Design review of a minibinder against an Actinomycetes cupin

The target was a cupin from Actinomycetes, possibly one domain of a larger protein. Its site combined strand residues with neighbouring loops, and the binder was a 64-residue, two-helix protein.

Target sequence: MKYVQSGGTTAAGPSDWFTGAVYIDGVQSPGEDSTLSCAHVRFTPGARTFWHTHPQGQTLYVTDGIGWVGTRTSTTQEIRPGDVVFIEPGEEHWHGATPERFMSHVALNEADDEGRVVTWLDPVTDDEYSA

Starting binder: SEELEEMREQAVNKYFSIQSILSDILDKTDSERVRRQVKRLQKELLRNFLELMREIEEEIAREQ

Computed backbone of the complex, before any changes:
């Protein structure tokens, strides 16, 4: 058993992967004993990920605020605290806060056999974001 | 310094705690006046928060 006390390091989301201000607290990193990747992610209003994929899919659990999630084939879906989103392996998607409200969620991913968790694509444009 | 890095982390935590309170008010209020004031406050708070974060990060960089 490992115990990690709260107060861990918060990182700013890189501008290569996020539009707007985003803050990431690592919960679990994949390693030798587990492929699990887990983070608590907080989005300021208007902030969102770039388009991206996960080779093993992604689970989002919304913890606070109001967010949006979008895919290439669906309209933007509003998400609220307690909601769960399942992203399929290889599915291009994005998520973030709405323009007026912040949002936070837990993100769960798995590393593949080569240790990959995510592939980042292009930014989500303002037109795509508000579509 | 450790003090500046702790200040940075606390600022992030407090900003989102305040936004959580404001978000709850928006969900519960029937008053358009209250809604309008809360939305104005959220925008001002974001601007001020980002400015504060920039100042803290610059001060950390000066310690390098």
């Amino acid at each position: 058993m490992k115990y990690v006390q709260s107060g861990g390091t918060t990182a700013a989301g890189p501008s290569d992967w996020f539009t707007g201000a985003v803050y990431i607290d690592g919960v679990q990193s994949p390693g030798e004993d587990s492929t699990l990747s887990c983070a608590h992610v907080r989005f300021t209003p208007g902030a969102r990920t770039f388009w991206h994929t996960h080779p093993q899919g992604q689970t989002l659990y919304v913890t606070d605020g109001i967010g949006w999630v979008g895919t290439r084939t669906s309209t933007t879906q509003e998400i609220r605290p307690g909601d769960v989103v399942f992203i399929e392996p290889g599915e291009e998607h994005w998520h973030g806060a709405t323009p007026e409200r912040f949002m936070s969620h837990v993100a769960l991913n798995e590393a593949d056999d080569e240790g990959r968790v995510v592939t980042w694509l292009d930014p989500v444009t303002d037109d795509e974001y508000s579509a | 310094s450790e003090e500046l890095e702790e200040m940075r982390e606390q600022a992030v935590n407090k900003y989102f705690s305040i936004q959580s309170i404001l978000s709850d008010i928006l969900d519960k209020t029937d008053s358009e006046r209250v809604r309008r004031q809360v939305k104005r406050l959220q925008k001002e708070l974001l601007r001020n928060f980002l400015e504060l974060m920039r100042e803290i990060e610059e001060e950390i960089a000066r310690e390098q």

The target's strands contributed Tyr23, Arg42, Phe43 and Asp64, and its loops Gly7 to Ala12, Ala21, Thr44, Pro45 and Glu100 to Phe102. Nothing was measured in a lab: structures and outcomes alike were computed. Each mutant carried replacements in the incumbent, the best binder so far, and was compared with it.

Mutant 1. R8H+Y15H+F49Y changed Arg8, hydrogen-bonded to the target's Thr10 backbone, and Tyr15 and Phe49, which rested on target Thr44 and Tyr23. The predicted result was a large loss of binding. No reliable pose emerged, so the damage could not be traced to one replacement.

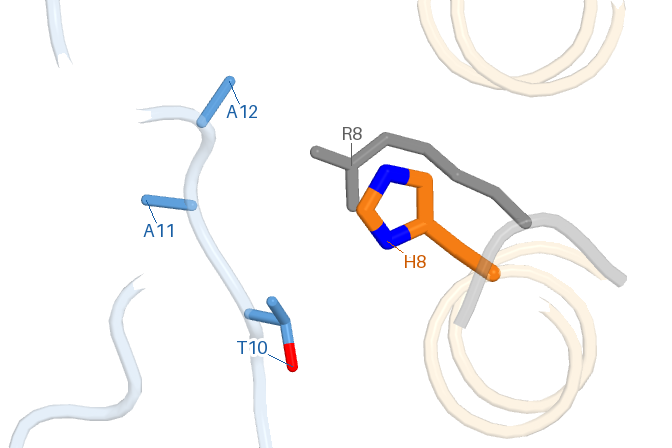
R8H near target Thr10, Ala11 and Ala12, with the old side chain gray, the new one orange and target residues blue. Dashes in these pictures mark polar contacts in a single prediction; the text counts only contacts that most of the models share.

Mutant 2. L46I+L50W altered the second helix, where Leu46 lay against target Thr44 and Pro45, and Leu50 grazed target Ala21 and Tyr23. Predicted binding was impaired. Ile46 kept Thr44 but lost Pro45, and Trp50 only brushed Ala21. Branching near the backbone may have suited this loop poorly.

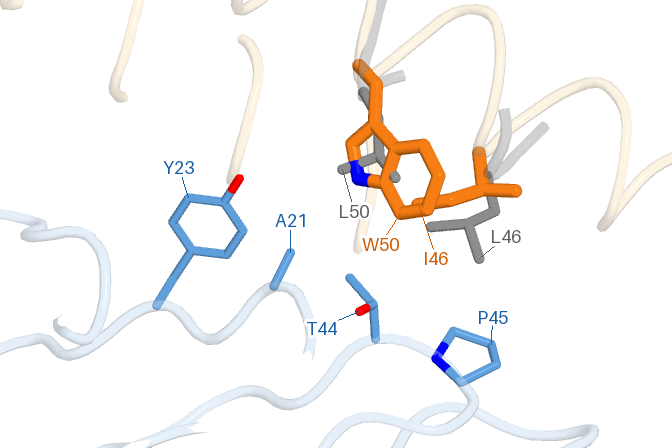
L46I+L50W with target Ala21, Tyr23, Thr44 and Pro45.

Mutant 3. Y15W+Q19Y+K39H replaced Tyr15 and Gln19, set against target Thr44 and Phe102, and Lys39, salt-bridged to target Glu100. Modelled binding fell. The larger rings both reached target Pro45, and Tyr19 hydrogen-bonded to the Glu100 backbone, but His39 made no lasting contact and binder Leu26 left target Arg101. The added packing apparently did not repay these losses.

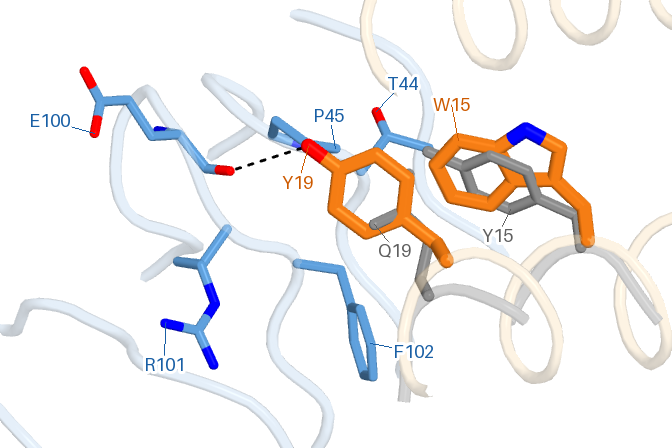
Q19Y+Y15W with target Thr44, Pro45, Glu100, Arg101 and Phe102.

Mutant 4. F16L+D27E+M53R changed Phe16, nestled among target Tyr23, Arg42, Phe43 and Phe102; Asp27, paired with target Arg101; and Met53, also on Tyr23. The mutant was expected to bind far less tightly and had no dependable pose. Leucine may have underfilled the aromatic ring's place, though the other replacements could also have contributed.

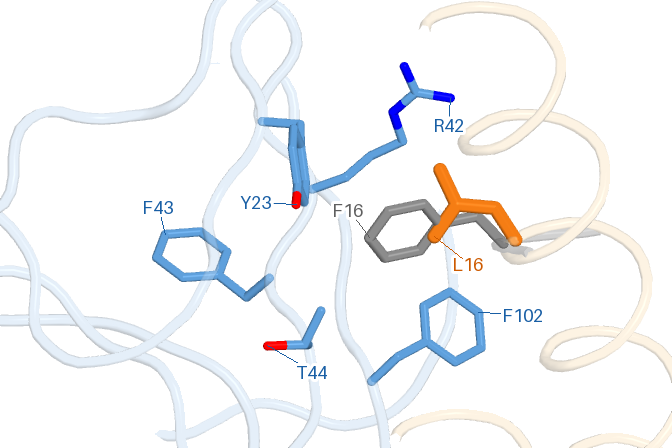
F16L laid onto the earlier design's pose, with target Tyr23, Arg42, Phe43, Thr44 and Phe102.

Mutant 5. N13D+Y15F altered Asn13, hydrogen-bonded to target Arg42, and Tyr15, on target Thr44. The prediction was stronger binding, and this mutant became the incumbent. Asp13 formed a salt bridge with Arg42, while Phe15 held Thr44 without a hydroxyl. Charge pairing was a plausible cause, although neither replacement was tested alone.

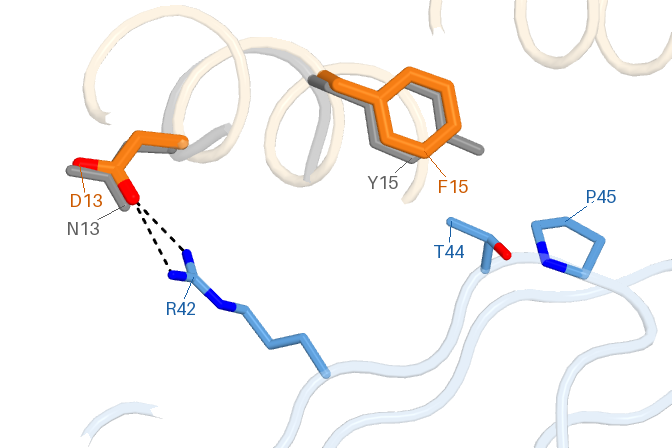
Y15F+N13D with target Arg42, Thr44 and Pro45.

Mutant 6. S20A+L26F+L46H replaced Ser20, which hydrogen-bonded to target Asp64 and touched Phe102; Leu26, on target Arg101; and Leu46, on target Thr44 and Pro45. Computed binding showed a gain, and all three were carried into the new incumbent. Ala20 kept only Phe102, Phe26 merely skimmed Arg101, and His46 retained both loop partners. Binder Ser23 shifted its packing from Phe102 to Arg101. The Asp64 bond seemed dispensable, but the contacts did not clearly explain the gain.

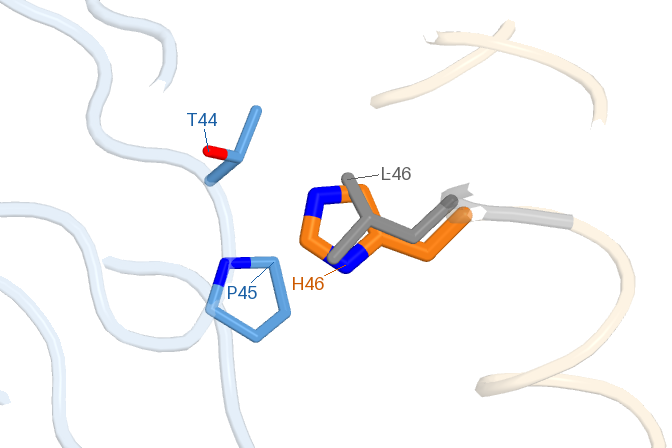
L46H with target Thr44 and Pro45.

Mutant 7. V38A+K39R changed Val38, which had no regular target partner, and Lys39, salt-bridged to target Glu100 and near the like charge of Arg101. Predicted binding was preserved, and the incumbent stayed. Ala38 remained out of contact, while Arg39 traded the salt bridge for a hydrogen bond to the Glu100 backbone, perhaps a fair exchange.

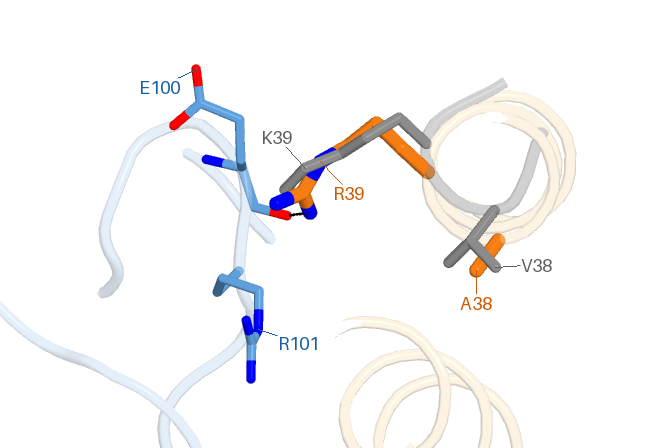
K39R+V38A with target Glu100 and Arg101.

Mutant 8. T29S+I60R altered Thr29 in the binder's loop and Ile60 in its second helix, both without sustained target contact. Modelled binding was essentially unchanged, and neither was kept. The new side chains also stayed clear of the target, which probably explained the tolerance.

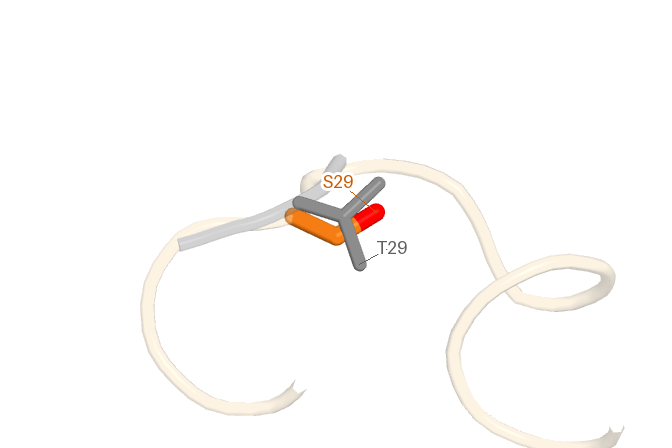
T29S, with no target residue close enough to be drawn.

Mutant 9. F26L+K39R reverted Phe26, at the fringe of target Arg101, and replaced Lys39, paired with target Glu100. This mutant was expected to bind less tightly. Leu26 leaned on Arg101 and Arg39 formed the salt bridge, though binder Ser23 lost its packing on Arg101. Since K39R had been tolerated in mutant 7, suspicion fell on F26L, despite its closer contact.

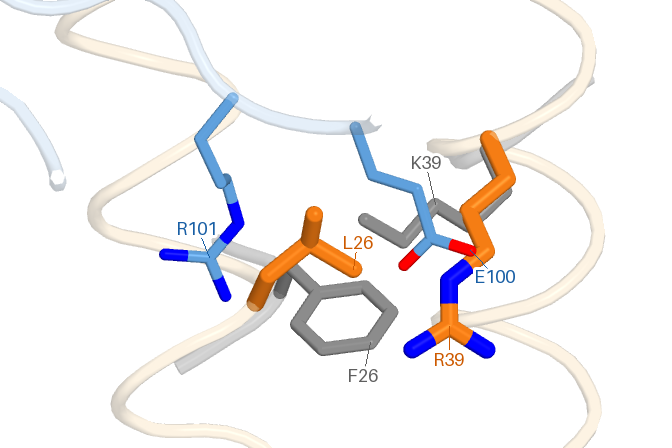
K39R+F26L with target Glu100 and Arg101.

Mutant 10. R8K+F15Y+F16W changed Arg8, bonded to the target's Thr10 backbone; Phe15, on target Thr44; and Phe16, by now touching Thr44 as well as its original partners. Predicted binding weakened sharply, leaving no trustworthy pose. Tyr15 had been accommodated in the starting design, so the bulkier Trp16 or shorter Lys8 seemed the likelier cause.

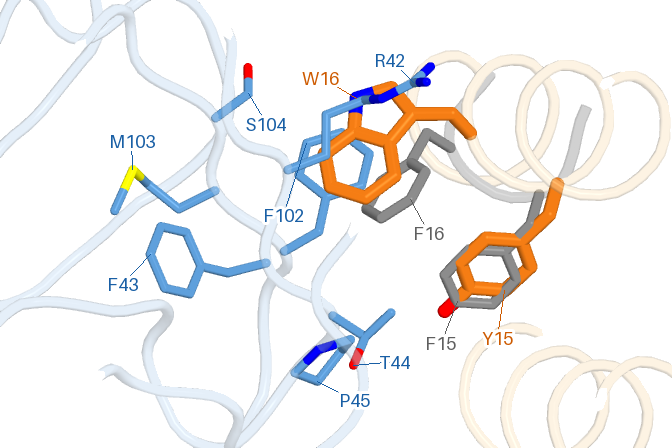
F16W+F15Y with target Arg42 to Pro45 and Phe102 to Ser104.

Mutant 11. E9H+V12L+H46I replaced Glu9, which lay along target Thr9 and Thr10 and bonded to the latter's backbone; Val12, on target Tyr23; and His46, on target Thr44 and Pro45. The computed result was a large loss, without a credible pose. Leu12 may have crowded Tyr23, and Ile46 had already appeared in a mutant predicted to be weaker.

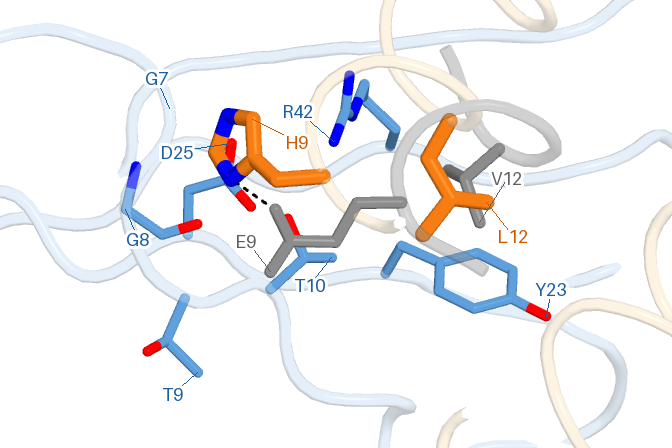
E9H+V12L with target Gly7 to Thr10, Tyr23, Asp25 and Arg42.

Mutant 12. V12E+D27E+L50F changed Val12, against target Tyr23; Asp27, salt-bridged to target Arg101; and Leu50, just reaching target Ala21. Predicted binding was severely impaired, and the binder could not be placed reliably. Burying a carboxylate against Tyr23 would probably be costly, although D27E, shared with mutant 4, also remained suspect.

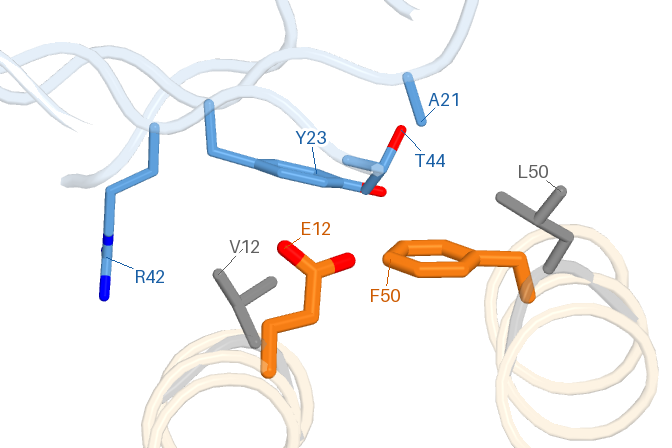
V12E+L50F laid onto the earlier design's pose, with target Ala21, Tyr23, Arg42 and Thr44.

Mutant 13. F26L+F49L exchanged Phe26, at the edge of target Arg101, and Phe49, on target Tyr23, for leucines. Modelled binding dropped steeply. Leu26 settled on Arg101, but Leu49 lost steady contact with the target. The fall exceeded that of mutant 9, which shared F26L, suggesting that Phe49's ring mattered for covering Tyr23.

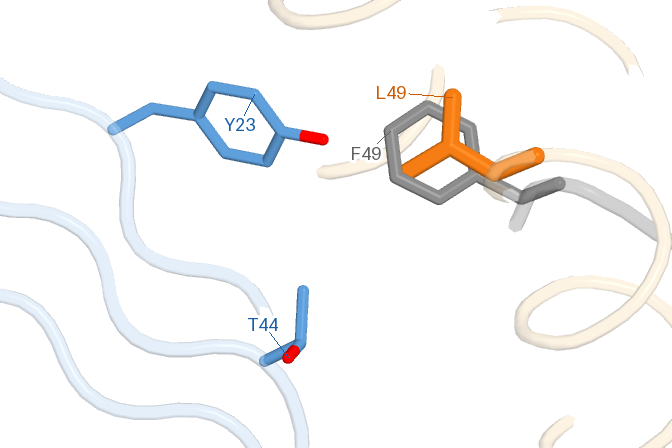
F49L with target Tyr23 and Thr44.

Mutant 14. R8M+E9P+V12I altered Arg8 and Glu9, both bonded to the target's Thr10 backbone, and Val12, on target Tyr23. The mutant was expected to bind far more weakly. Met8 disengaged and Pro9 only rested on Thr10; Ile12 kept Tyr23, but binder Met53 lost it. The missing hydrogen bonds, or proline straining the helix, could have been responsible.

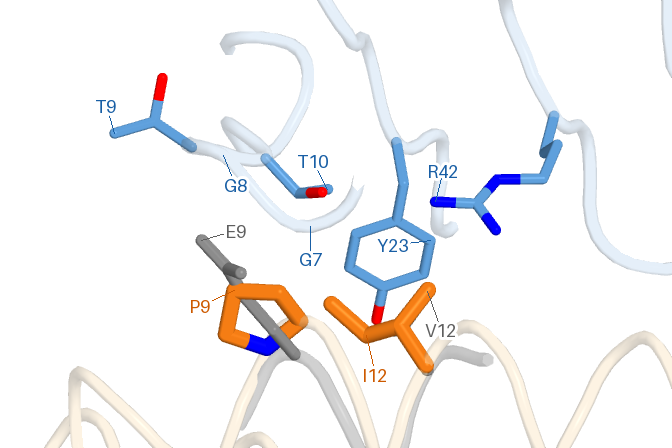
E9P+V12I with target Gly7 to Thr10, Tyr23 and Arg42.

Mutant 15. E9R+M53T replaced Glu9, alongside target Thr9 and Thr10, and Met53, on target Tyr23. The prediction left binding about level, and the incumbent stood. Arg9 hydrogen-bonded to the target's Gly7 backbone instead, while Thr53 scarcely reached Tyr23. Position 9 apparently accepted either charge, and Met53's packing seemed secondary.

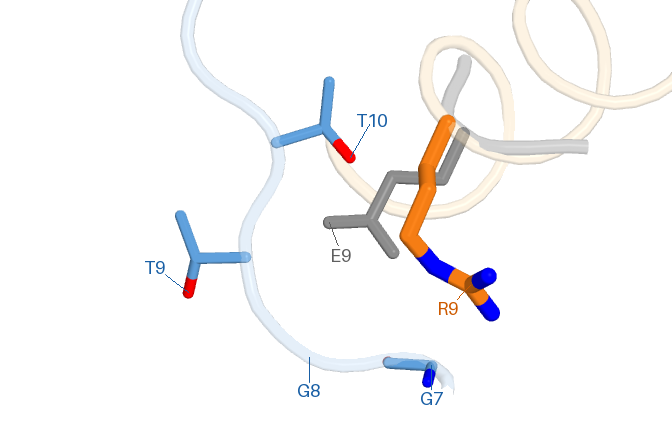
E9R with target Gly7, Gly8, Thr9 and Thr10.

Mutant 16. E9H+A20Y+K39N changed Glu9, on target Thr9 and Thr10; Ala20, on target Phe102; and Lys39, paired with target Glu100. Computed binding showed a large loss. His9 hydrogen-bonded to target Gly8 and Thr10, and Tyr20 pressed on target Asp64 and Phe102, but Asn39 had no stable partner. The lost charge pair and extra bulk beside Asp64 were both plausible causes.

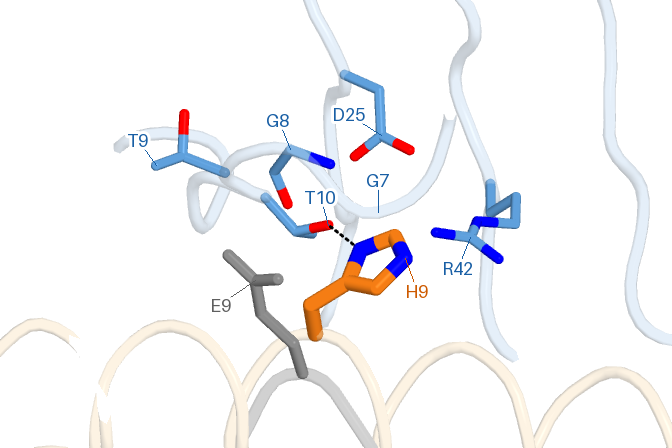
E9H with target Gly7 to Thr10, Asp25 and Arg42.

Mutant 17. E9D+V12I+F16Y made modest chemical changes to Glu9, by target Thr10; Val12, on target Tyr23; and Phe16, between target Tyr23 and Phe102. Predicted binding was heavily impaired, with no convincing pose. The site may have lacked room for Tyr16's hydroxyl, though Ile12 had also featured in mutant 14.

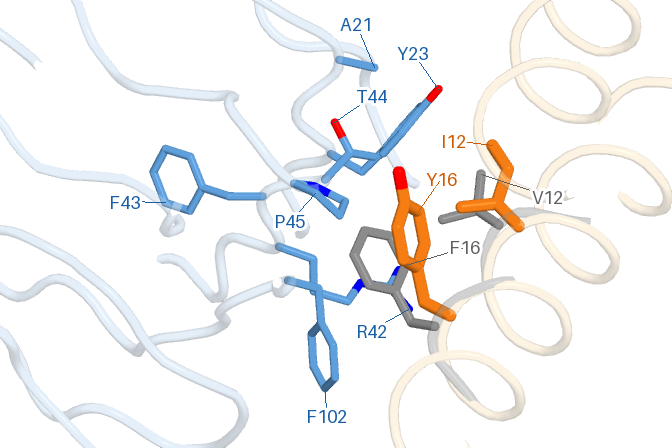
F16Y+V12I laid onto the earlier design's pose, with target Ala21, Tyr23, Arg42 to Pro45 and Phe102.

Mutant 18. F16T+Q42H replaced Phe16, at the centre of the interface, and binder Gln42, in slight contact with target Glu100. Modelled binding was greatly reduced, and the pose was uncertain. Small, polar threonine probably could not fill the space between target Tyr23 and Phe102.

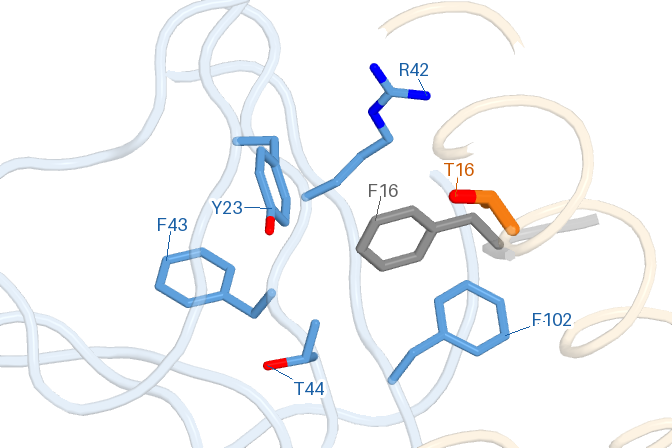
F16T laid onto the earlier design's pose, with target Tyr23, Arg42, Phe43, Thr44 and Phe102.

The best design overall was mutant 6, carrying N13D+Y15F+S20A+L26F+L46H. It had a confidently modelled interface and was predicted to bind far better than the start.

Final binder: SEELEEMREQAVDKFFSIQAILSDIFDKTDSERVRRQVKRLQKELHRNFLELMREIEEEIAREQ

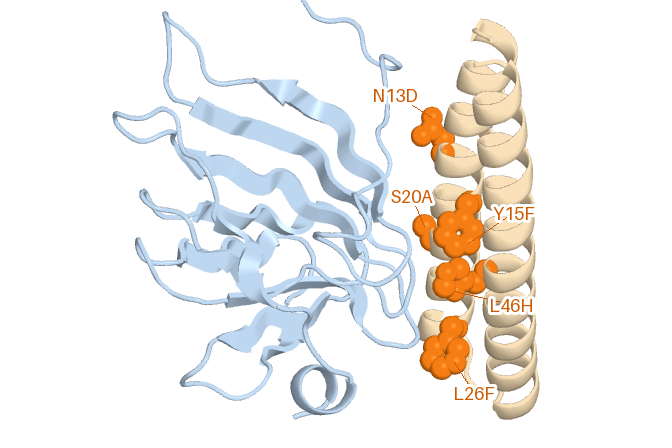
The whole final complex, with the target pale blue, the binder pale orange and side chains that differ from the start as orange spheres.

The predictions favored a nonpolar core, with binder Phe16 amid target Tyr23, Arg42, Phe43, Thr44 and Phe102, and binder Val12 and Phe49 covering Tyr23. Every mutant that altered one of these positions was predicted to be far weaker, although each carried other replacements too. Around the core they favored complementary charges: Asp13 for target Arg42, Asp27 for target Arg101, and Lys39, or possibly arginine, for target Glu100. The preferred design also had Arg8 bonded to the target's Thr10 backbone, Phe15 and His46 on the target's Thr44 loop, a small Ala20 against target Phe102, and Phe26 beside target Arg101.

Binder positions 29, 38, 53 and 60 tolerated some change, as did position 9 with arginine. The predictions argued against resizing the core side chains or making them polar, removing the positive charge at position 39, and adding bulk simply to gain contacts.